Tuning a nanobody against a polyhydroxyalkanoic acid system protein

The target is a polyhydroxyalkanoic acid system family protein from Hyphomicrobiales, possibly a single domain of it. The site spans the face of several strands, the edge of the first strand and a neighbouring helix. The binder is a nanobody, numbered sequentially along its chain rather than by an antibody scheme.

Target sequence: MAQPIVVTVSHSLGAAEAQRRIARGLEKGKTELSAVFSAFEADWKANHADLRLVALHQQVTAGLDVFDDVVRVEVSLPWYLSALQDKIAGVLKRQSEKALQIGQG

Starting nanobody: QVQLVESGGGLVQAGGSLRLSCAASGFTISGKLPYWYRQAPGKEREWVAAISGKGGQTRYADSVKGRFTISRDNAKNTVYLQMNSLKPEDTAVYYCNVTEPSDYVNSPSYWGQGTQVTVSA

Backbone model:
Amino acid sequence: MAQPIVVTVSHSLGAAEAQRRIARGLEKGKTELSAVFSAFEADWKANHADLRLVALHQQVTAGLDVFDDVVRVEVSLPWYLSALQDKIAGVLKRQSEKALQIGQG
Amino acid sequence: QVQLVESGGGLVQAGGSLRLSCAASGFTISGKLPYWYRQAPGKEREWVAAISGKGGQTRYADSVKGRFTISRDNAKNTVYLQMNSLKPEDTAVYYCNVTEPSDYVNSPSYWGQGTQVTVSA
Repeated sequence: MAQPIVVTVSHSLGAAEAQRRIARGLEKGKTELSAVFSAFEADWKANHADLRLVALHQQVTAGLDVFDDVVRVEVSLPWYLSALQDKIAGVLKRQSEKALQIGQG
Repeated sequence: QVQLVESGGGLVQAGGSLRLSCAASGFTISGKLPYWYRQAPGKEREWVAAISGKGGQTRYADSVKGRFTISRDNAKNTVYLQMNSLKPEDTAVYYCNVTEPSDYVNSPSYWGQGTQVTVSA
């Protein structure tokens, strides 16, 4: 198994609010996520979500954890998808940052 | 040299307890996010537990909740996993991971080589 991609986004919202924003952002961000992933599912259990993604017809799994001051996403990519690593990491980081900043403004 | 070394694994009967340690060298764990994972023979690696940078928040997989406790000791630069009420299903190589939060796209993440835990019926 190739080394996983890890993305973090710092915040000051607290875990409950950050989770609400991330969950809403995942639902609303389908179009931008579909530029990289042809399928996207999330299964939440408390402040953790198991993500099932499809990139280049390959199923990819990820874990998302929400803490009071940071959100962490880990994606396990098979070695033959390593060329997509930077693009996937960039999309996940941008979408997480966008979701966490969904507020007045 | 950046290194994570797990220890404390071994053979134990079902119902027993083990305490795993993950000692970091070459970097400090303070402010970073320790994780424990495990991988059983023939299965994919699975997440087990995580603890926040400040240590006040813990997260556990459903299969270990109530039996395992993750903790950290920043002064000793070490992460722990206390495993109680062990079951044969807990048999696996246990891996420590430490993630450094980052403003860059990718966050640095460090892995240990693992320690074997075997739980006999």

Structures and effects alike are computed rather than measured, with each effect resting on how a model scores the interface. Each mutant is compared with the parent, the best design up to that point.

R59N, in CDR2, leaves predicted binding about level. The binder's Arg59 hydrogen-bonds to target Asn47 and the Val66 backbone and lies against Phe67, whereas the shorter asparagine only grazes that area. The arginine's contacts seem dispensable here, and the parent stays.

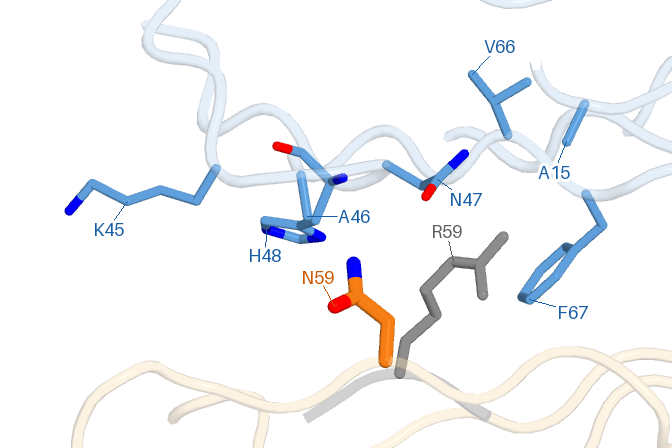
R59N near target Asn47, Val66 and Phe67, with the old side chain gray, the new one orange and target residues blue. Here and below, any dashes link polar atoms that lie close in one sampled model; the discussion ignores those that don't recur across predictions.

S107G, in CDR3, is predicted to weaken binding. The binder's Ser107 pairs backbone to backbone with target Val6, rests against Val6 and Thr8, and hydrogen-bonds to Thr8. Glycine keeps only the backbone pairing, and its flexibility may make the loop less inclined to lie along the strand.

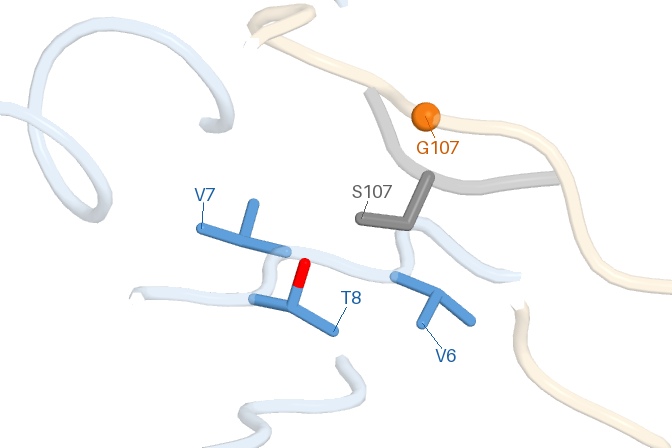
S107G beside target Val6, Val7 and Thr8.

With P101A, also in CDR3, the modelled interface deteriorates. Both residues make only glancing contact with target Thr8, Ser10 and Val70. Elsewhere, binder Arg45 loses its salt bridge to target Glu74, and binder Asp103 approaches the like-charged target Glu97. Proline may matter for shaping the loop.

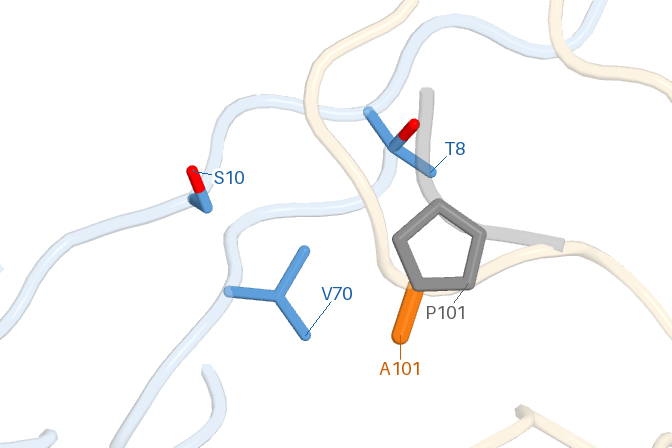
P101A near target Thr8, Ser10 and Val70.

S52I+V105N+N106V is inferior by the score. In the binder's CDR2, position 52 shifts from target Phe67 to Asp69. In CDR3, Asn105 adds a hydrogen bond to the target's Asp86 backbone, and Val106 settles on target Ile5. However, binder Leu33 comes away from target Phe67, Val70 and Arg72, which may outweigh these additions. No single change can be blamed.

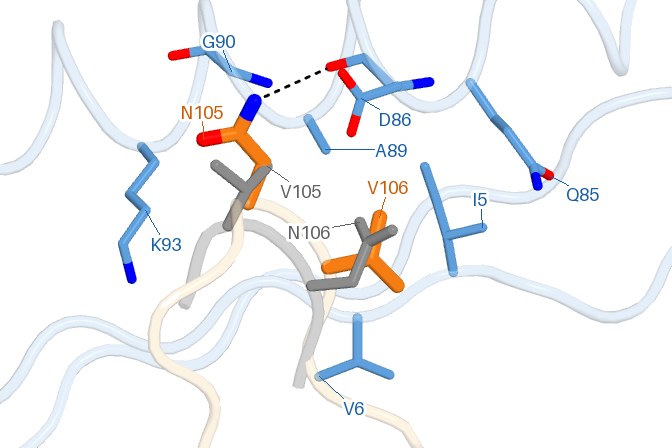
V105N+N106V among target Ile5, Asp86, Ala89 and Gly90.

T99L+Y104S+S109Q, all in CDR3, brings a large predicted loss. The binder's Leu99 touches target Val6, Thr8 and Arg72 but cannot replace the threonine's hydrogen bond to Arg72. Its Ser104 lacks the previous backbone bond to target Lys93, and its Gln109 trades contact with target Val6 for a bond to the Pro4 backbone. Losing a polar partner for the arginine is one plausible cause.

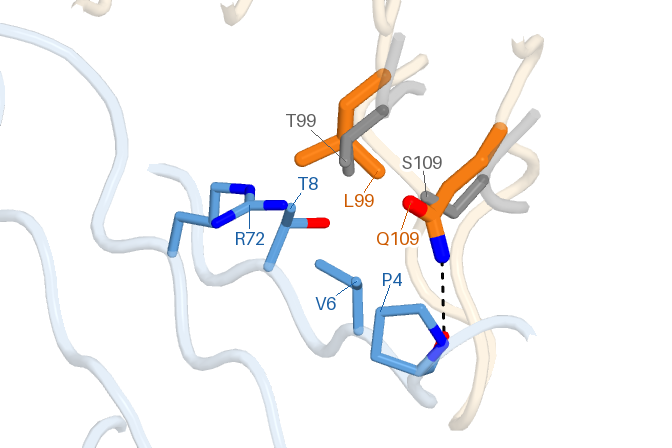
T99L+S109Q beside target Pro4, Val6, Thr8 and Arg72.

For L33M+S52G+S107T, computed binding hardly moves, so the parent is kept. In CDR1, methionine covers target Phe67, Val70 and Arg72 as leucine does, while the binder's Gly52 largely gives up Phe67. Its Thr107 retains only the backbone pairing with target Val6. Glycine does the same and fares worse, so a strand-friendly backbone may matter more here than serine's side-chain contacts, although the other changes could be compensating.

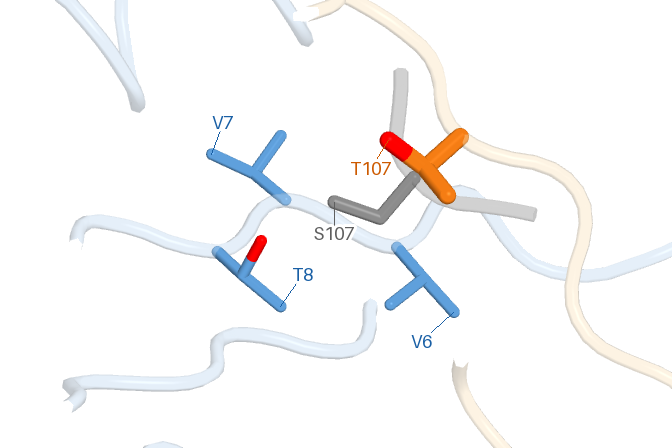
S107T beside target Val6, Val7 and Thr8.

Y35G, in CDR1, sends computed binding sharply down. The binder's Tyr35 hydrogen-bonds to target Asp65 and lies against Asp65 and Arg72. With glycine, the model finds no reliable placement for the nanobody, which suggests that the tyrosine anchors it on the strands.

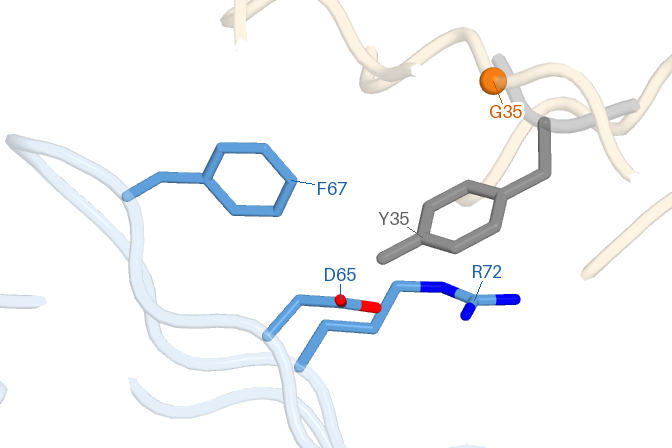
Y35G facing target Asp65, Phe67 and Arg72.

P101I+Y104N+V105I scores much like the parent and is not carried forward. The binder's Ile101 makes firmer contact with target Val70, and its Ile105 sits on target Ala89 as valine does. Its Asn104 preserves the bond to target Lys93, which comes from the backbone and needs no aromatic ring.

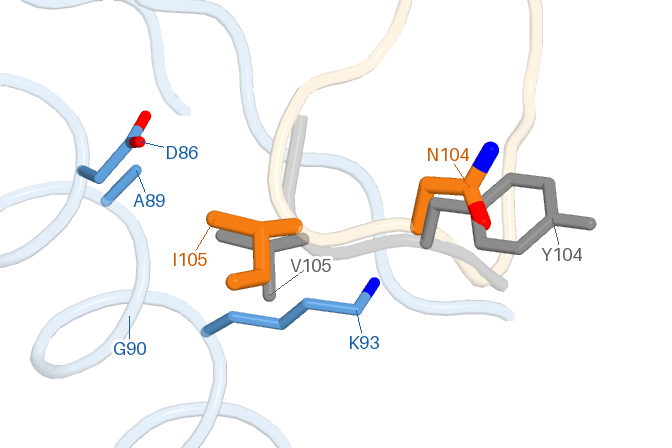
Y104N+V105I near target Asp86, Ala89, Gly90 and Lys93.

L33F is predicted to weaken binding greatly. The binder's Leu33 nestles against target Phe67, Val70 and Arg72, but the phenylalanine mutant has no dependable modelled arrangement. Since flexible methionine is tolerated in combination, a rigid ring is probably the wrong shape for this space.

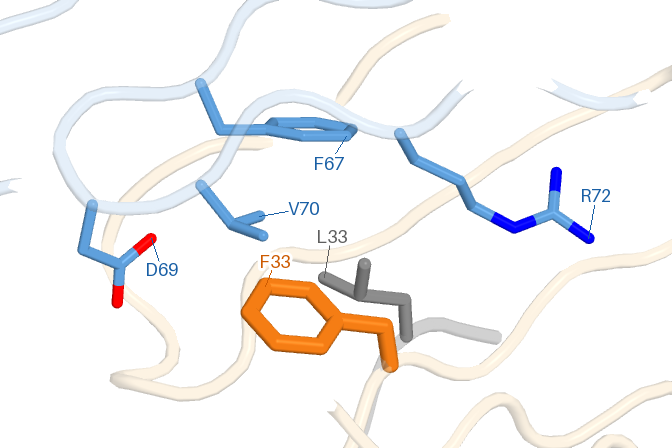
L33F near target Phe67, Val70 and Arg72.

With N106I, in CDR3, the modelled interface improves. The binder's Asn106 only brushes target Ile5, Val6, Gln85, Asp86 and Ala89, while isoleucine rests on Ala89. A nonpolar side chain likely suits this partly hydrophobic gap between strand and helix. This mutant becomes the parent.

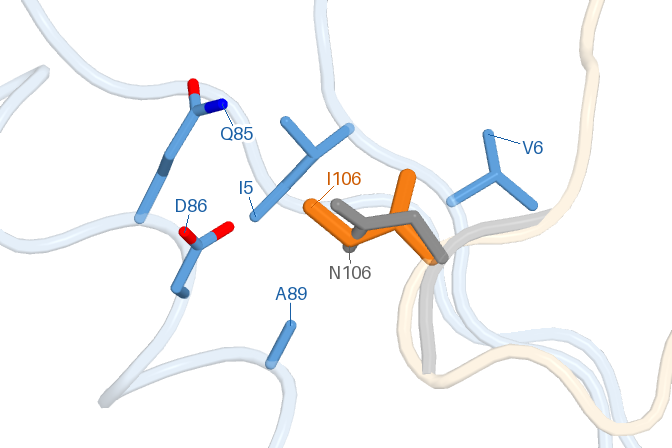
N106I among target Ile5, Val6, Gln85, Asp86 and Ala89.

K54S+V105A+S109Q yields a predicted gain. In CDR2, serine replaces a lysine that scarcely reaches target Asp69, and makes no lasting contact itself. The binder's Ala105 still meets target Ala89, and its Gln109 bonds to the target's Pro4 backbone while keeping contact with Val6. Binder Arg59 also moves from target Asn47 and Phe67 to bond with His48 and form a salt bridge with Asp65. The added polar contacts may help, but credit cannot be divided among the changes. All three join N106I in the parent.

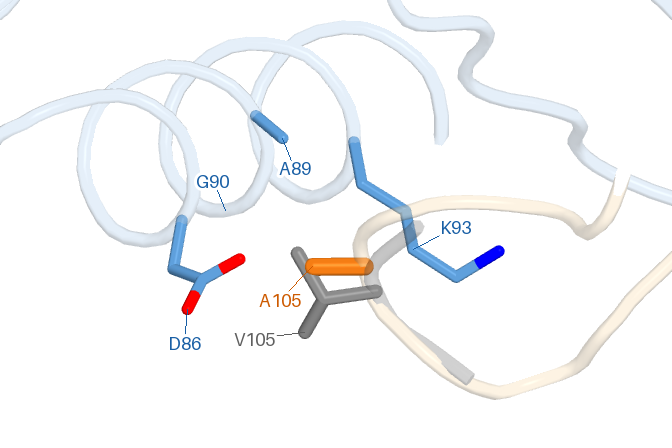
V105A near target Asp86, Ala89 and Gly90.

Computed binding goes down with Y35W. Tryptophan spreads over target Asp65, Phe67 and Arg72 but lacks the tyrosine's hydrogen bond to Asp65. Binder Leu33 also loses contact with Phe67, so the larger ring may crowd its neighbour.

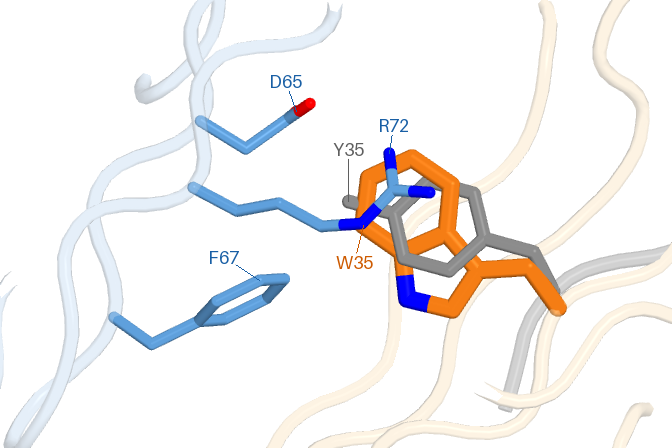
Y35W facing target Asp65, Phe67 and Arg72.

T99I+Y104S+A105V gives a predicted loss. The binder's Ile99 touches target Val6 and Arg72 but forfeits the hydrogen bond to Arg72. Its Ser104 gains a backbone bond to target Lys93, and its Val105 stays on target Ala89. This echoes the T99L combination, but both mutants contain Y104S, so the threonine's importance remains an inference.

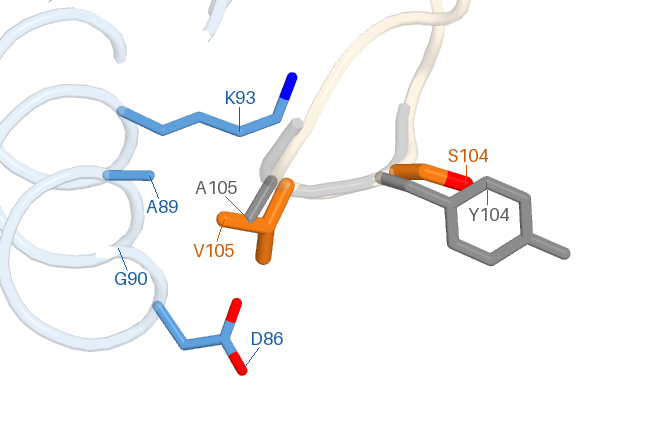
Y104S+A105V near target Asp86, Ala89, Gly90 and Lys93.

P101M is far inferior by the score. Methionine lies against target Val70, just as proline does in this parent, so the contacts do not explain the drop. Proline, and perhaps branched isoleucine, may restrain the loop in a way that alanine and methionine cannot.

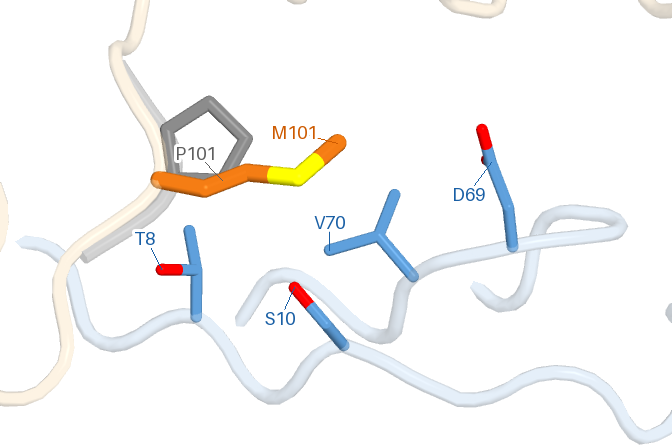
P101M near target Thr8, Ser10 and Val70.

Under I106Y, the modelled interface deteriorates. In this parent, the binder's Ile106 touches target Ile5, Gln85, Asp86 and Ala89. Tyrosine keeps all of these and adds hydrogen bonds to Asp86, yet binder Ala105 leaves Ala89. The ring may be too bulky for the loop to sit well.

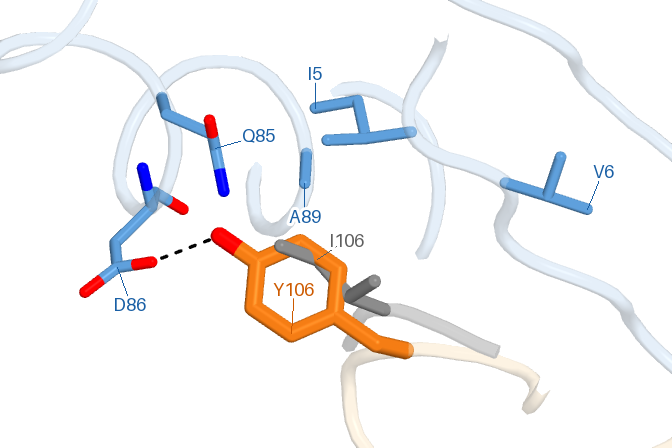
I106Y among target Ile5, Gln85, Asp86 and Ala89.

Y35H causes a large predicted loss. Histidine touches and hydrogen-bonds to target Arg72 but makes no bond to Asp65, and binder Leu33 again loses target Phe67. Tyrosine's length and hydroxyl seem to serve both charged residues in a way that none of the replacements matches.

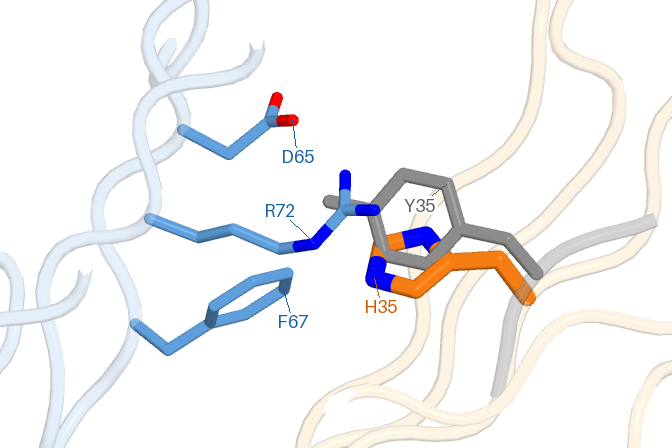
Y35H facing target Asp65, Phe67 and Arg72.

The best design overall carries K54S+V105A+N106I+S109Q. It is far superior to the start by the score, and its interface is modelled with confidence.

Final nanobody: QVQLVESGGGLVQAGGSLRLSCAASGFTISGKLPYWYRQAPGKEREWVAAISGSGGQTRYADSVKGRFTISRDNAKNTVYLQMNSLKPEDTAVYYCNVTEPSDYAISPQYWGQGTQVTVSA

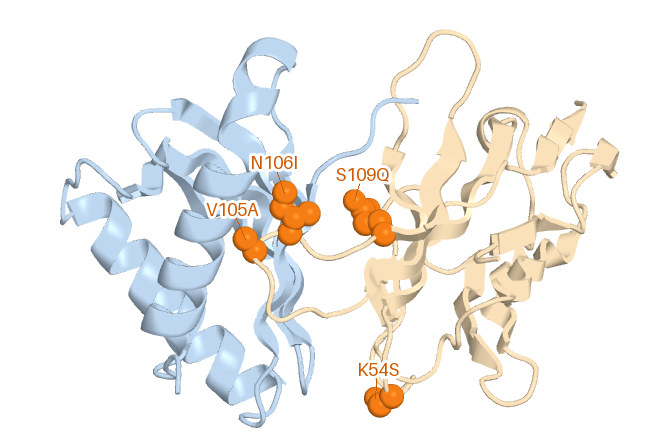
The final complex, with the target pale blue, the binder pale orange and the side chains that differ from the start as orange spheres.

On the strand face, the predictions favor tyrosine at binder position 35, spanning target Asp65 and Arg72, and a non-aromatic hydrophobic residue such as leucine at 33, against Phe67, Val70 and Arg72. Binder Tyr37 and Thr99 supply further hydrogen bonds to target Arg72, though the first is untested and the second changes only in combinations.

Along the strand edge, the predictions favor serine or possibly threonine at binder position 107, paired with the target's Val6 backbone, with proline at 101 probably holding the loop in shape. Isoleucine is preferred at 106, between target Ile5 and the helix. Binder Ser54, Ala105 and Gln109 are supported as a set.

The changes to avoid, by these predictions, are replacing binder Tyr35, placing the tested aromatic rings at 33 or 106, glycine at 107, and alanine or methionine at 101. Extra contacts alone do not ensure a predicted gain, particularly when a neighbouring residue loses its own.